# Designing a nanobody against an Aeromonas transcriptional regulator

The target is a transcriptional regulator from Aeromonas, possibly a single domain of it. The site spans two helical stretches and their adjoining loops.

Target sequence: MTAQPTHINLLNHHAAKRLRQLREQLDLSRPKFADLLGIPPTTLKNYELGYREIGGGLLLLIANHPTLNQYSQWLLTGIATPEVQP

Starting nanobody: QVQLVETGGGLVQPGGSLRLSCTASGFTVRFYAMNWVRQAPGKGLEWLSRISAVLGITKYADSVKGRFTISRDNAKNTLYLQMNSLQPDDTAVYFCARLFGAGGVIIGEFDSWGQGTQVTVSS

The predicted pose of the binder on its target:
Amino acid sequence: MTAQPTHINLLNHHAAKRLRQLREQLDLSRPKFADLLGIPPTTLKNYELGYREIGGGLLLLIANHPTLNQYSQWLLTGIATPEVQP
Amino acid sequence: QVQLVETGGGLVQPGGSLRLSCTASGFTVRFYAMNWVRQAPGKGLEWLSRISAVLGITKYADSVKGRFTISRDNAKNTLYLQMNSLQPDDTAVYFCARLFGAGGVIIGEFDSWGQGTQVTVSS
């Protein structure tokens, strides 16, 4: 519980890493992923590198995104990649 | 319990065509970058093609560009490789491979493979 950095900082670090991983799974450059999300490329860069804490605005954009919404839980928690077993 | 099963290999004459299938279970193909890789006798693995998660952006190795086409059928949870203008040096065991999902994405780091299907191009 007394992790350094704080618990919120650790959660953000992992979310930032998962955000980059999502972009790579989509096979998009940072500028193209930023365009897909509707945010500036520099904002996306700052999220991915951890220079800016991932805010609720980005989370809302992804959760309501017509093609990306299924990654929302994974981005937030790191749990349950979208898998379906027939 | 991720499983990938390749089918559709066989013997074909030079200039011929084959379509390989890769049926996945235990995960949804659409949500992962999916790849085709081959291994010729006595040689290392050669990456051939990728289709990106969701958006379906495709990429090809120069050796197969224009001859091979990767696609997927999300309803059947199946990846395909259409191979045209086959030549003897296309002889290999062909594998489909999943890039590791949420855990880091490094080109060439695949976490799941099928058993492979043999393609033999011979006159």
């Amino acid at each position: 519980m007394t992790a350094q950095p704080t618990h919120i900082n650790l959660l953000n670090h992992h979310a930032a890493k998962r955000l980059r991983q999502l972009r790579e799974q989509l096979d998009l450059s940072r500028p193209k992923f930023a365009d897909l999300l509707g945010i500036p490329p520099t904002t996306l860069k700052n999220y991915e590198l951890g220079y800016r804490e991932i805010g609720g605005g980005l989370l809302l954009l992804i959760a309501n995104h017509p093609t990306l919404n299924q990654y929302s839980q994974w981005l937030l928690t790191g749990i349950a990649t979208p898998e379906v077993q027939p | 319990q991720v499983q990938l099963v390749e089918t559709g290999g066989g013997l074909v004459q030079p200039g011929g065509s084959l379509r390989l299938s890769c049926t996945a279970s235990g995960f949804t193909v659409r949500f992962y970058a999916m790849n085709w890789v081959r291994q010729a006798p006595g040689k290392g693995l050669e990456w051939l093609s990728r289709i990106s998660a969701v958006l379906g952006i495709t990429k090809y190795a120069d050796s197969v560009k224009g001859r091979f086409t990767i696609s997927r059928d999300n309803a059947k949870n199946t990846l395909y490789l259409q191979m045209n203008s086959l030549q003897p040096d296309d002889t290999a065991v062909y594998f489909c491979a999943r890039l590791f999902g949420a855990g880091g994405v490094i080109i060439g780091e695949f976490d799941s493979w099928g058993q492979g299907t043999q393609v033999t191009v011979s006159s």

Every structure and effect on binding here is a computed estimate, not a measurement. Numbering is sequential along each chain, with no antibody scheme.

At the start, the nanobody's CDR1 loop sets F31 against target Q70 and Y71, and A33 against target Q25. In CDR2, S52 through L55 cover target Q25, L26, L28 and Y71, while K59 forms a salt bridge with target D27. Each step mutates the current lead, the best nanobody so far, and is compared with it.

## CDR1 and CDR2 at target Y71 and D27

Problem 1. What do F31R and I57L do to the starting design?

Solution. They are predicted to impair binding, and no reliable pose emerges. Arginine puts a charge where F31's ring lay against target Q70 and Y71, which may be unfavorable. I57 only grazed target L26 to L28, but its replacement could also be responsible.

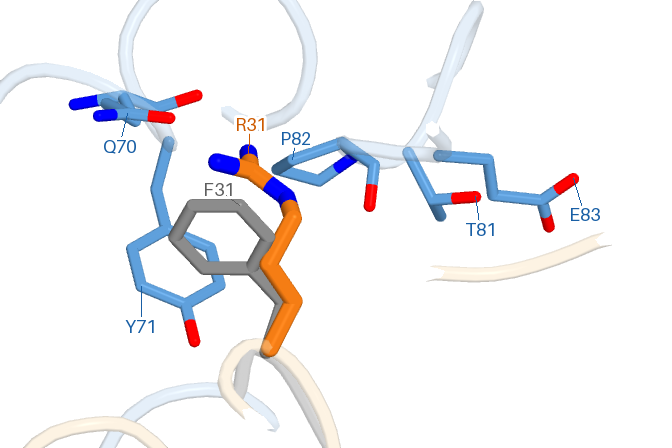
F31R is overlaid on the earlier pose near target Q70 and Y71, with the old side chain gray, the new one orange and target residues blue. Only one of the repeated predictions is pictured each time, with dashes for its possible hydrogen bonds; the text follows the consensus of the predictions, so the two can differ.

Problem 2. How do R50A and K59I fare?

Solution. The pair comes out behind in the prediction, with an uncertain pose. Both mutations remove positive charge beside target D27, which K59 paired with and R50 brushed. That carboxylate probably needs a positive partner.

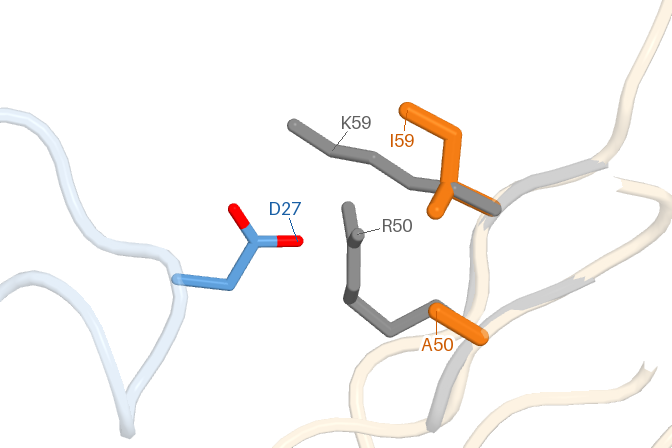
K59I and R50A are overlaid on the earlier pose beside target D27.

Problem 3. What follows from F31S with G104Q?

Solution. Predicted affinity is about the same, so the starting design remains the current lead. Serine keeps the backbone hydrogen bond to target Y71 and adds a bond to target Q70, perhaps offsetting the lost ring packing. Nanobody position 104 has no consistent contact either way.

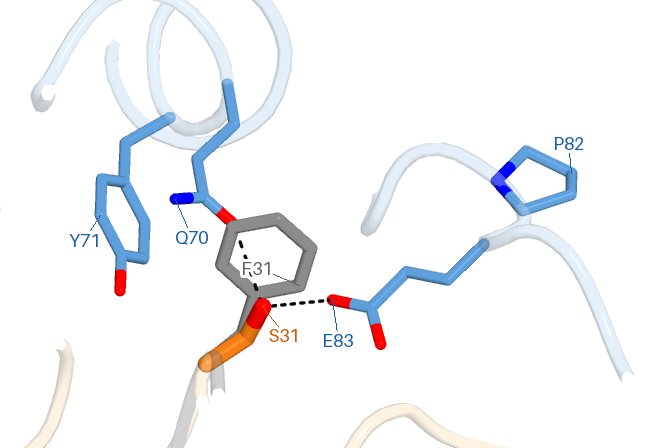
F31S appears with target Q70 and Y71.

## Around target Q25 and the C-terminal tail

Problem 4. What is the effect of G26N and F100Y?

Solution. They are predicted to stabilize the complex, and both enter the current lead. F100 merely brushed target Q25, whereas Y100 makes a backbone hydrogen bond to it. N26 skims target E83, Q85 and P86, where glycine skimmed only Q85. The new bond is a plausible cause, though neither mutation is tested alone.

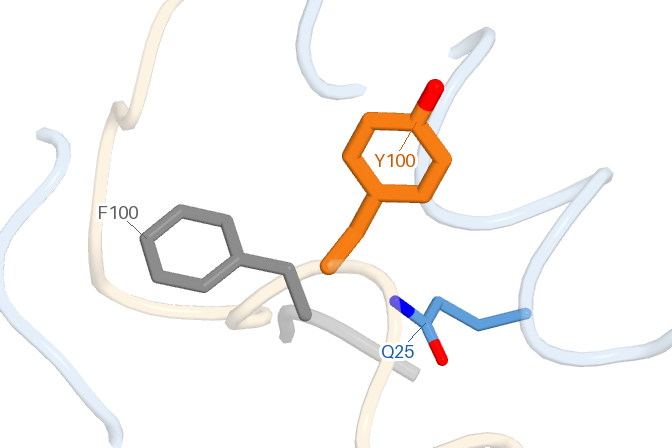
F100Y is shown beside target Q25.

Problem 5. How does the nanobody respond to N26W, T28Y and A33T?

Solution. Predicted affinity is far lower, and the pose is unresolved. A33 lay against target Q25 and made a backbone hydrogen bond to it, so branched threonine may crowd that spot. The two large rings could also disturb the light contact with the target's tail.

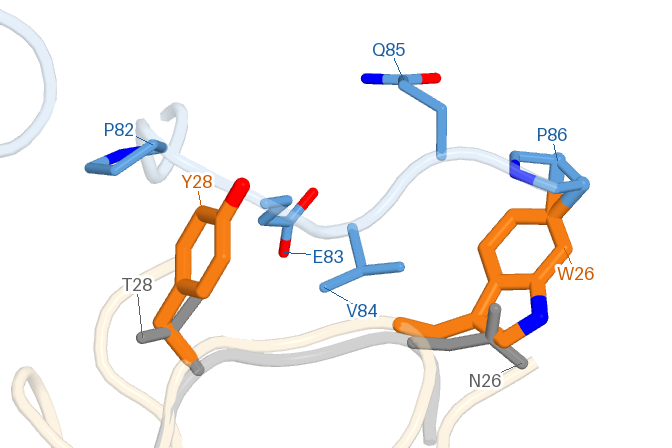
N26W and T28Y are shown with target P82 through P86.

Problem 6. Where do A53V and G103S leave the design?

Solution. It falls far behind in the prediction, without a dependable pose. A53 bonded backbone to backbone with target Q25, a close approach that may leave no room for valine. G103 only grazed target W74, G78 and A80, but serine could restrict the shape of CDR3.

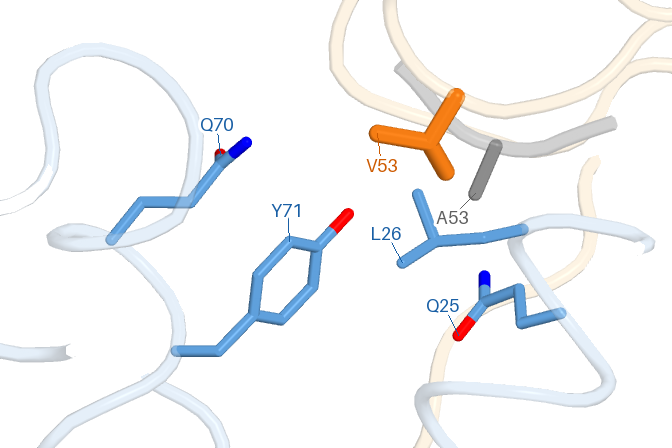
A53V appears among target Q25, L26, Q70 and Y71.

Problem 7. What happens with N26Q and R50S?

Solution. The variant is far inferior by the score and cannot be placed reliably. N26 had only slight contact with the target's tail, as did R50 with target D27, so contacts explain little. As in step 2, losing charge near that aspartate may matter.

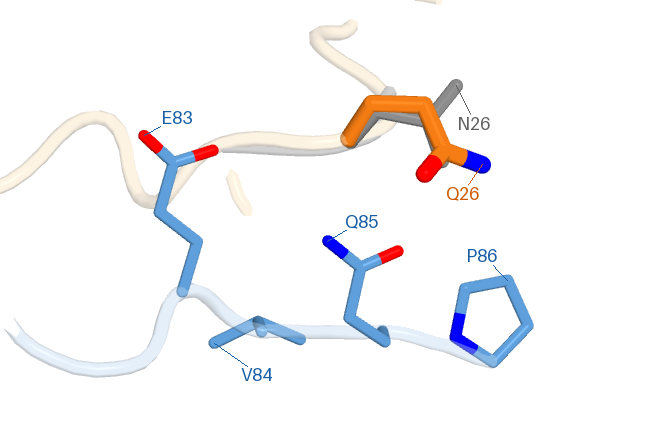
N26Q is overlaid on the earlier pose near target E83 through P86.

Problem 8. How do A53H and G103D compare with the current lead?

Solution. They are predicted to destabilize the complex severely, leaving no clear pose. Histidine, like valine, may be too bulky beside target Q25. However, both steps also replace nanobody G103, so the two positions cannot be separated.

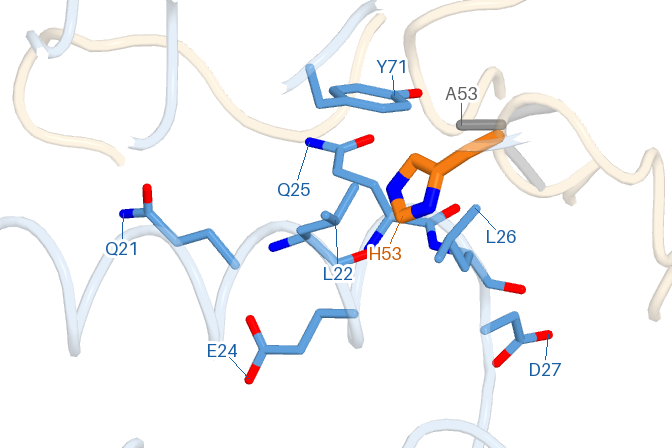
A53H is overlaid on the earlier pose near target Q25, L26 and Y71.

Problem 9. What do N26G and T28A change?

Solution. Predicted affinity hardly moves, and the current lead stays. A28 rests against target E83, which threonine only brushed, while nanobody Y32 loses its hydrogen bond to that glutamate. These effects may cancel, and G26 remains peripheral.

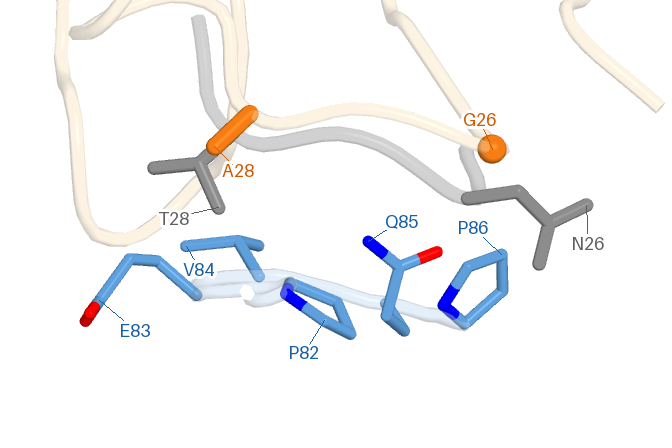
T28A and N26G appear beside target P82 through P86.

## The CDR2 contact patch and the flank of CDR1

Problem 10. What is the result of L55M with I57R?

Solution. The pair is predicted to impair binding greatly, and no trustworthy pose results. L55 made a hydrophobic contact with target L28 that flexible methionine may reproduce poorly. Arginine adds positive charge near target D27, but it may be too long for the space.

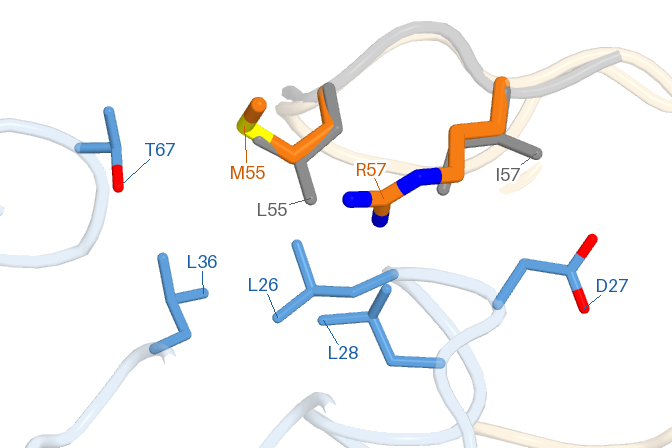
L55M and I57R are overlaid on the earlier pose near target L26, D27 and L28.

Problem 11. How do F31M and I57D perform?

Solution. They come out far behind in the prediction, with the pose in doubt. Methionine gives up the aromatic contact with target Y71, and aspartate brings a like charge near target D27. Since serine at nanobody position 31 is tolerated in step 3, repulsion seems the likelier cause.

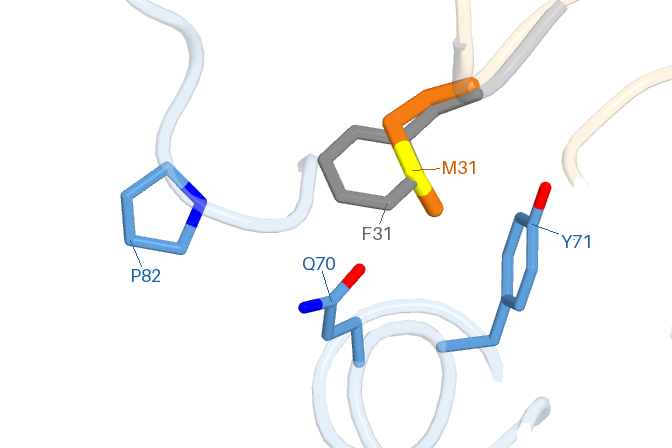
F31M is overlaid on the earlier pose near target Q70, Y71 and P82.

Problem 12. What comes of N26G with T28S?

Solution. The variant is about level by the score and is not kept. S28 gains a hydrogen bond to the backbone of target E83, while nanobody Y32 loses its bond to that residue. Together with step 9, this suggests that N26 contributes little and that F100Y matters more in step 4.

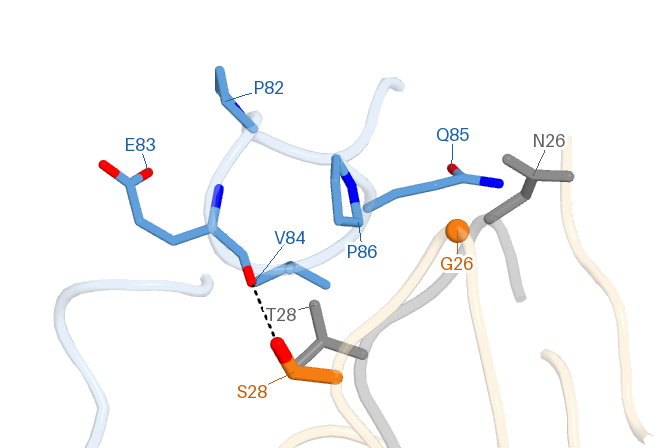
T28S and N26G are shown with target P82 through P86.

## CDR1 and CDR3 near target Q21, Q25 and W74

Problem 13. What do R30N, Y32W and I106S do together?

Solution. Predicted affinity is far higher, and all three join the current lead. W32 gives up tyrosine's hydrogen bond to target E83 and lightly touches target Q25, W74 and A80. N30 grazes target Q70 as well as Y71, and nanobody position 106 still makes no lasting contact.

Elsewhere, nanobody F31 extends its packing to target W74 and A80, and I57 settles against target D27. The larger ring may help seat the neighboring loops, though no single mutation can take the credit.

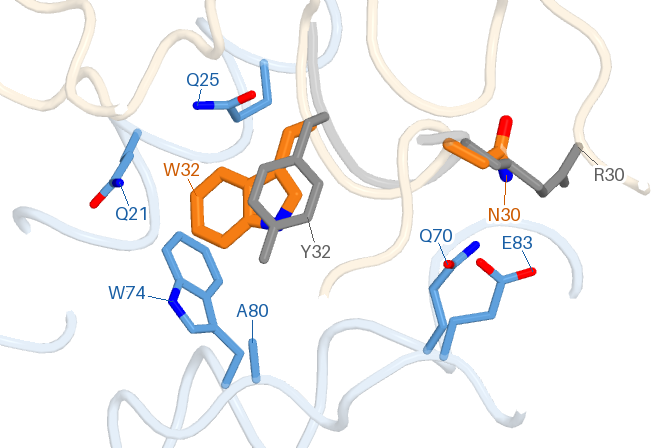
Y32W and R30N appear with target Q25, Q70, W74, A80 and E83.

Problem 14. How do W32Y and G104S fare?

Solution. They are far inferior by the score. Y32 does not reach target W74, and S104 loses glycine's faint contact with target E24. Nanobody Y100 also loses a backbone hydrogen bond that it makes to target Q21 in the current lead. A new salt bridge from R50 to target D27 apparently cannot compensate.

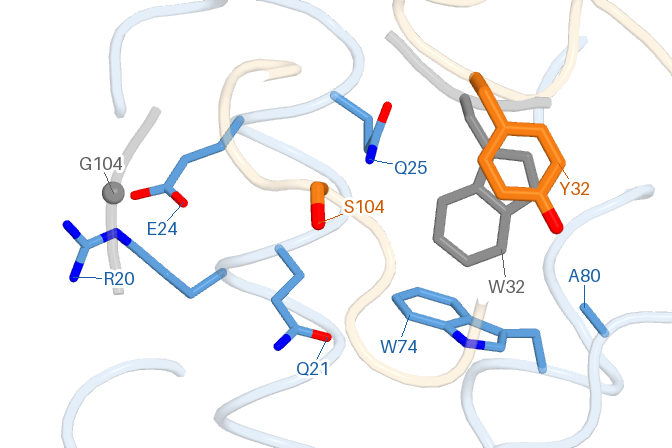
W32Y and G104S are shown with target Q21, E24, Q25, W74 and A80.

Problem 15. What is the effect of T28S, Y100P and V105L?

Solution. They are predicted to destabilize the complex strongly. Proline, which has no backbone NH, loses Y100's bonds to target Q21 and Q25, although nanobody G101 picks up a backbone bond to the latter. L105 loses valine's packing against target E24, and S28 drifts from target E83. Because T28S is tolerated in step 12, the CDR3 mutations are the likelier cause.

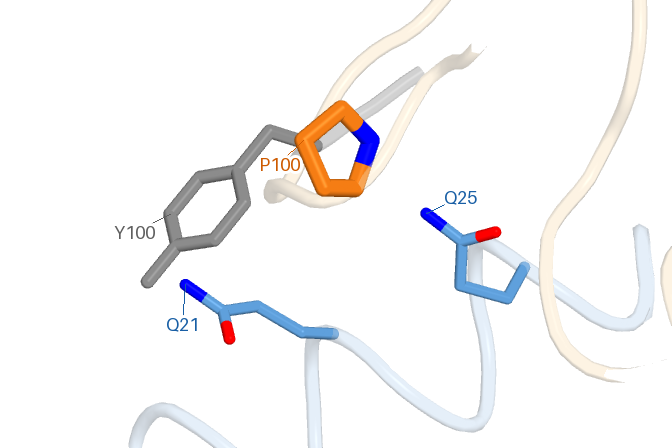
Y100P appears beside target Q21 and Q25.

Problem 16. Where do W32N and S52T leave the nanobody?

Solution. Its predicted affinity is much lower, and its placement is uncertain. Asparagine lacks tryptophan's broad surface near target W74 and A80. S52 bonded to the backbone of target L26 and lay against target L26 and D27, a fit that threonine's extra methyl may upset.

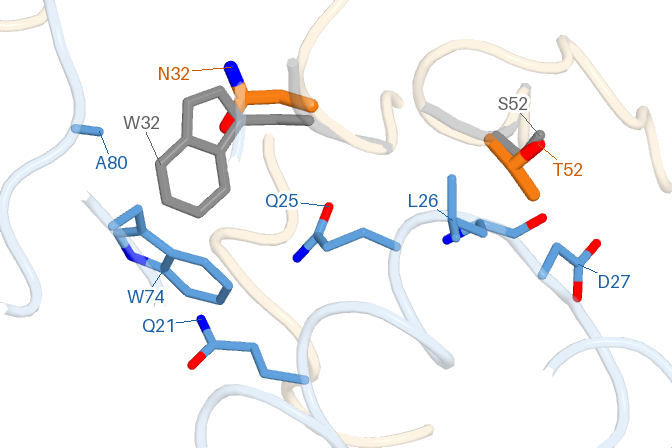
S52T and W32N are overlaid on the earlier pose near target L26, D27, W74 and A80.

Problem 17. What follows from W32Y with Y100V?

Solution. The design lands far behind in the prediction. Y32 again loses touch with target W74, and V100 lacks the backbone bonds to target Q21 and Q25. Valine still has a backbone NH, so the side chain may matter for positioning the loop. Nanobody R50 again pairs with target D27 without rescuing the design.

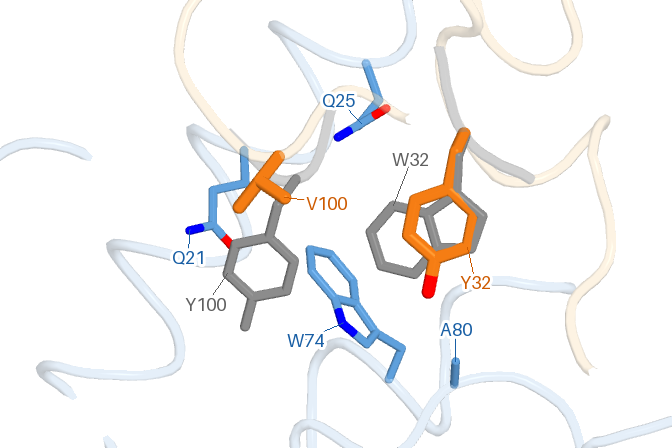
W32Y and Y100V appear with target Q21, Q25, W74 and A80.

Problem 18. How do F31V, I57L and G101S compare with the current lead?

Solution. They are predicted to impair binding severely. V31 keeps its contacts with target Y71 but no longer covers target Q70, W74 and A80. L57 lies against target D27 as isoleucine did, while R50 takes over the salt bridge from K59 and bonds to the backbone of target E24. S101 loses glycine's faint contacts, and Y100 loses its bond to target Q21. The cost may thus be spread over all three loops.

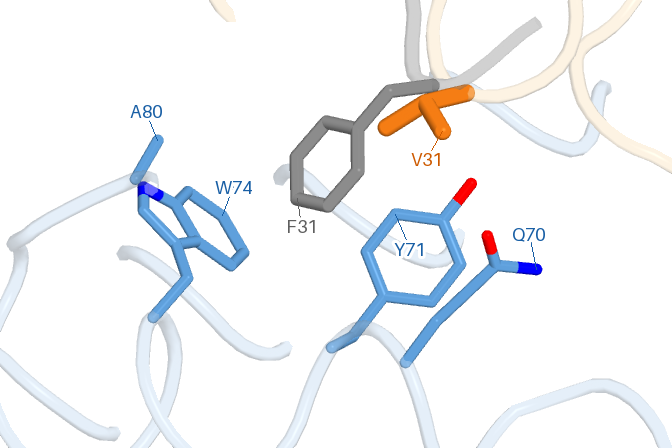
F31V is shown with target Q70, Y71, W74 and A80.

## The whole interface

The best design comes from step 13. It carries G26N, R30N, Y32W, F100Y and I106S, and comes out far ahead of the start in the prediction, with a confidently modelled interface.

Final nanobody: QVQLVETGGGLVQPGGSLRLSCTASNFTVNFWAMNWVRQAPGKGLEWLSRISAVLGITKYADSVKGRFTISRDNAKNTLYLQMNSLQPDDTAVYFCARLYGAGGVSIGEFDSWGQGTQVTVSS

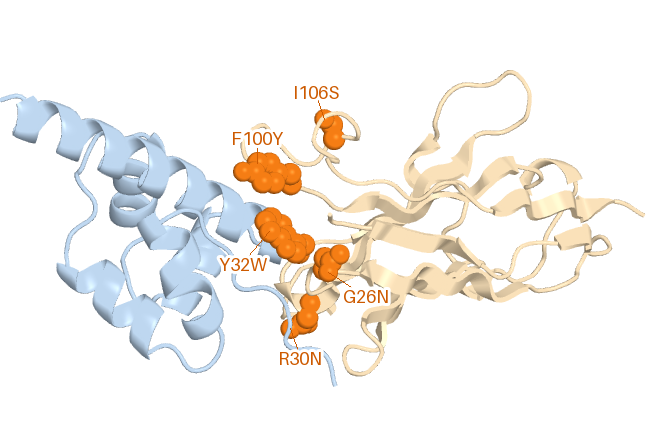
The final complex shows the target in pale blue and the nanobody in pale orange, with side chains that differ from the start as orange spheres.

The predictions favor a binder that surrounds target Q25 with backbone hydrogen bonds, here from A33, A53, L99 and Y100. Small side chains at nanobody positions 33, 52 and 53 appear to permit this close approach, and tyrosine is the preferred residue among those tried at 100.

Around that center, they favor hydrophobic cover: F31 on target Q70, Y71, W74 and A80, with W32 alongside, and V54 and L55 over target L26 and L28. Target D27 is best served by nonpolar I57 and positive K59, with R50 nearby. At the rim, V105 rests on target E24 and framework N77 hydrogen-bonds to target E83, while nanobody positions 26 and 28 tolerate small residues.

Because the mutations come in groups, the cautions are inferences. In the nanobody, the predictions argue against added bulk at 33, 52 or 53, either charge at 57, and loss of positive charge at 50 or 59. They also disfavor shrinking the final design's aromatics at 31, 32 and 100, or replacing G103.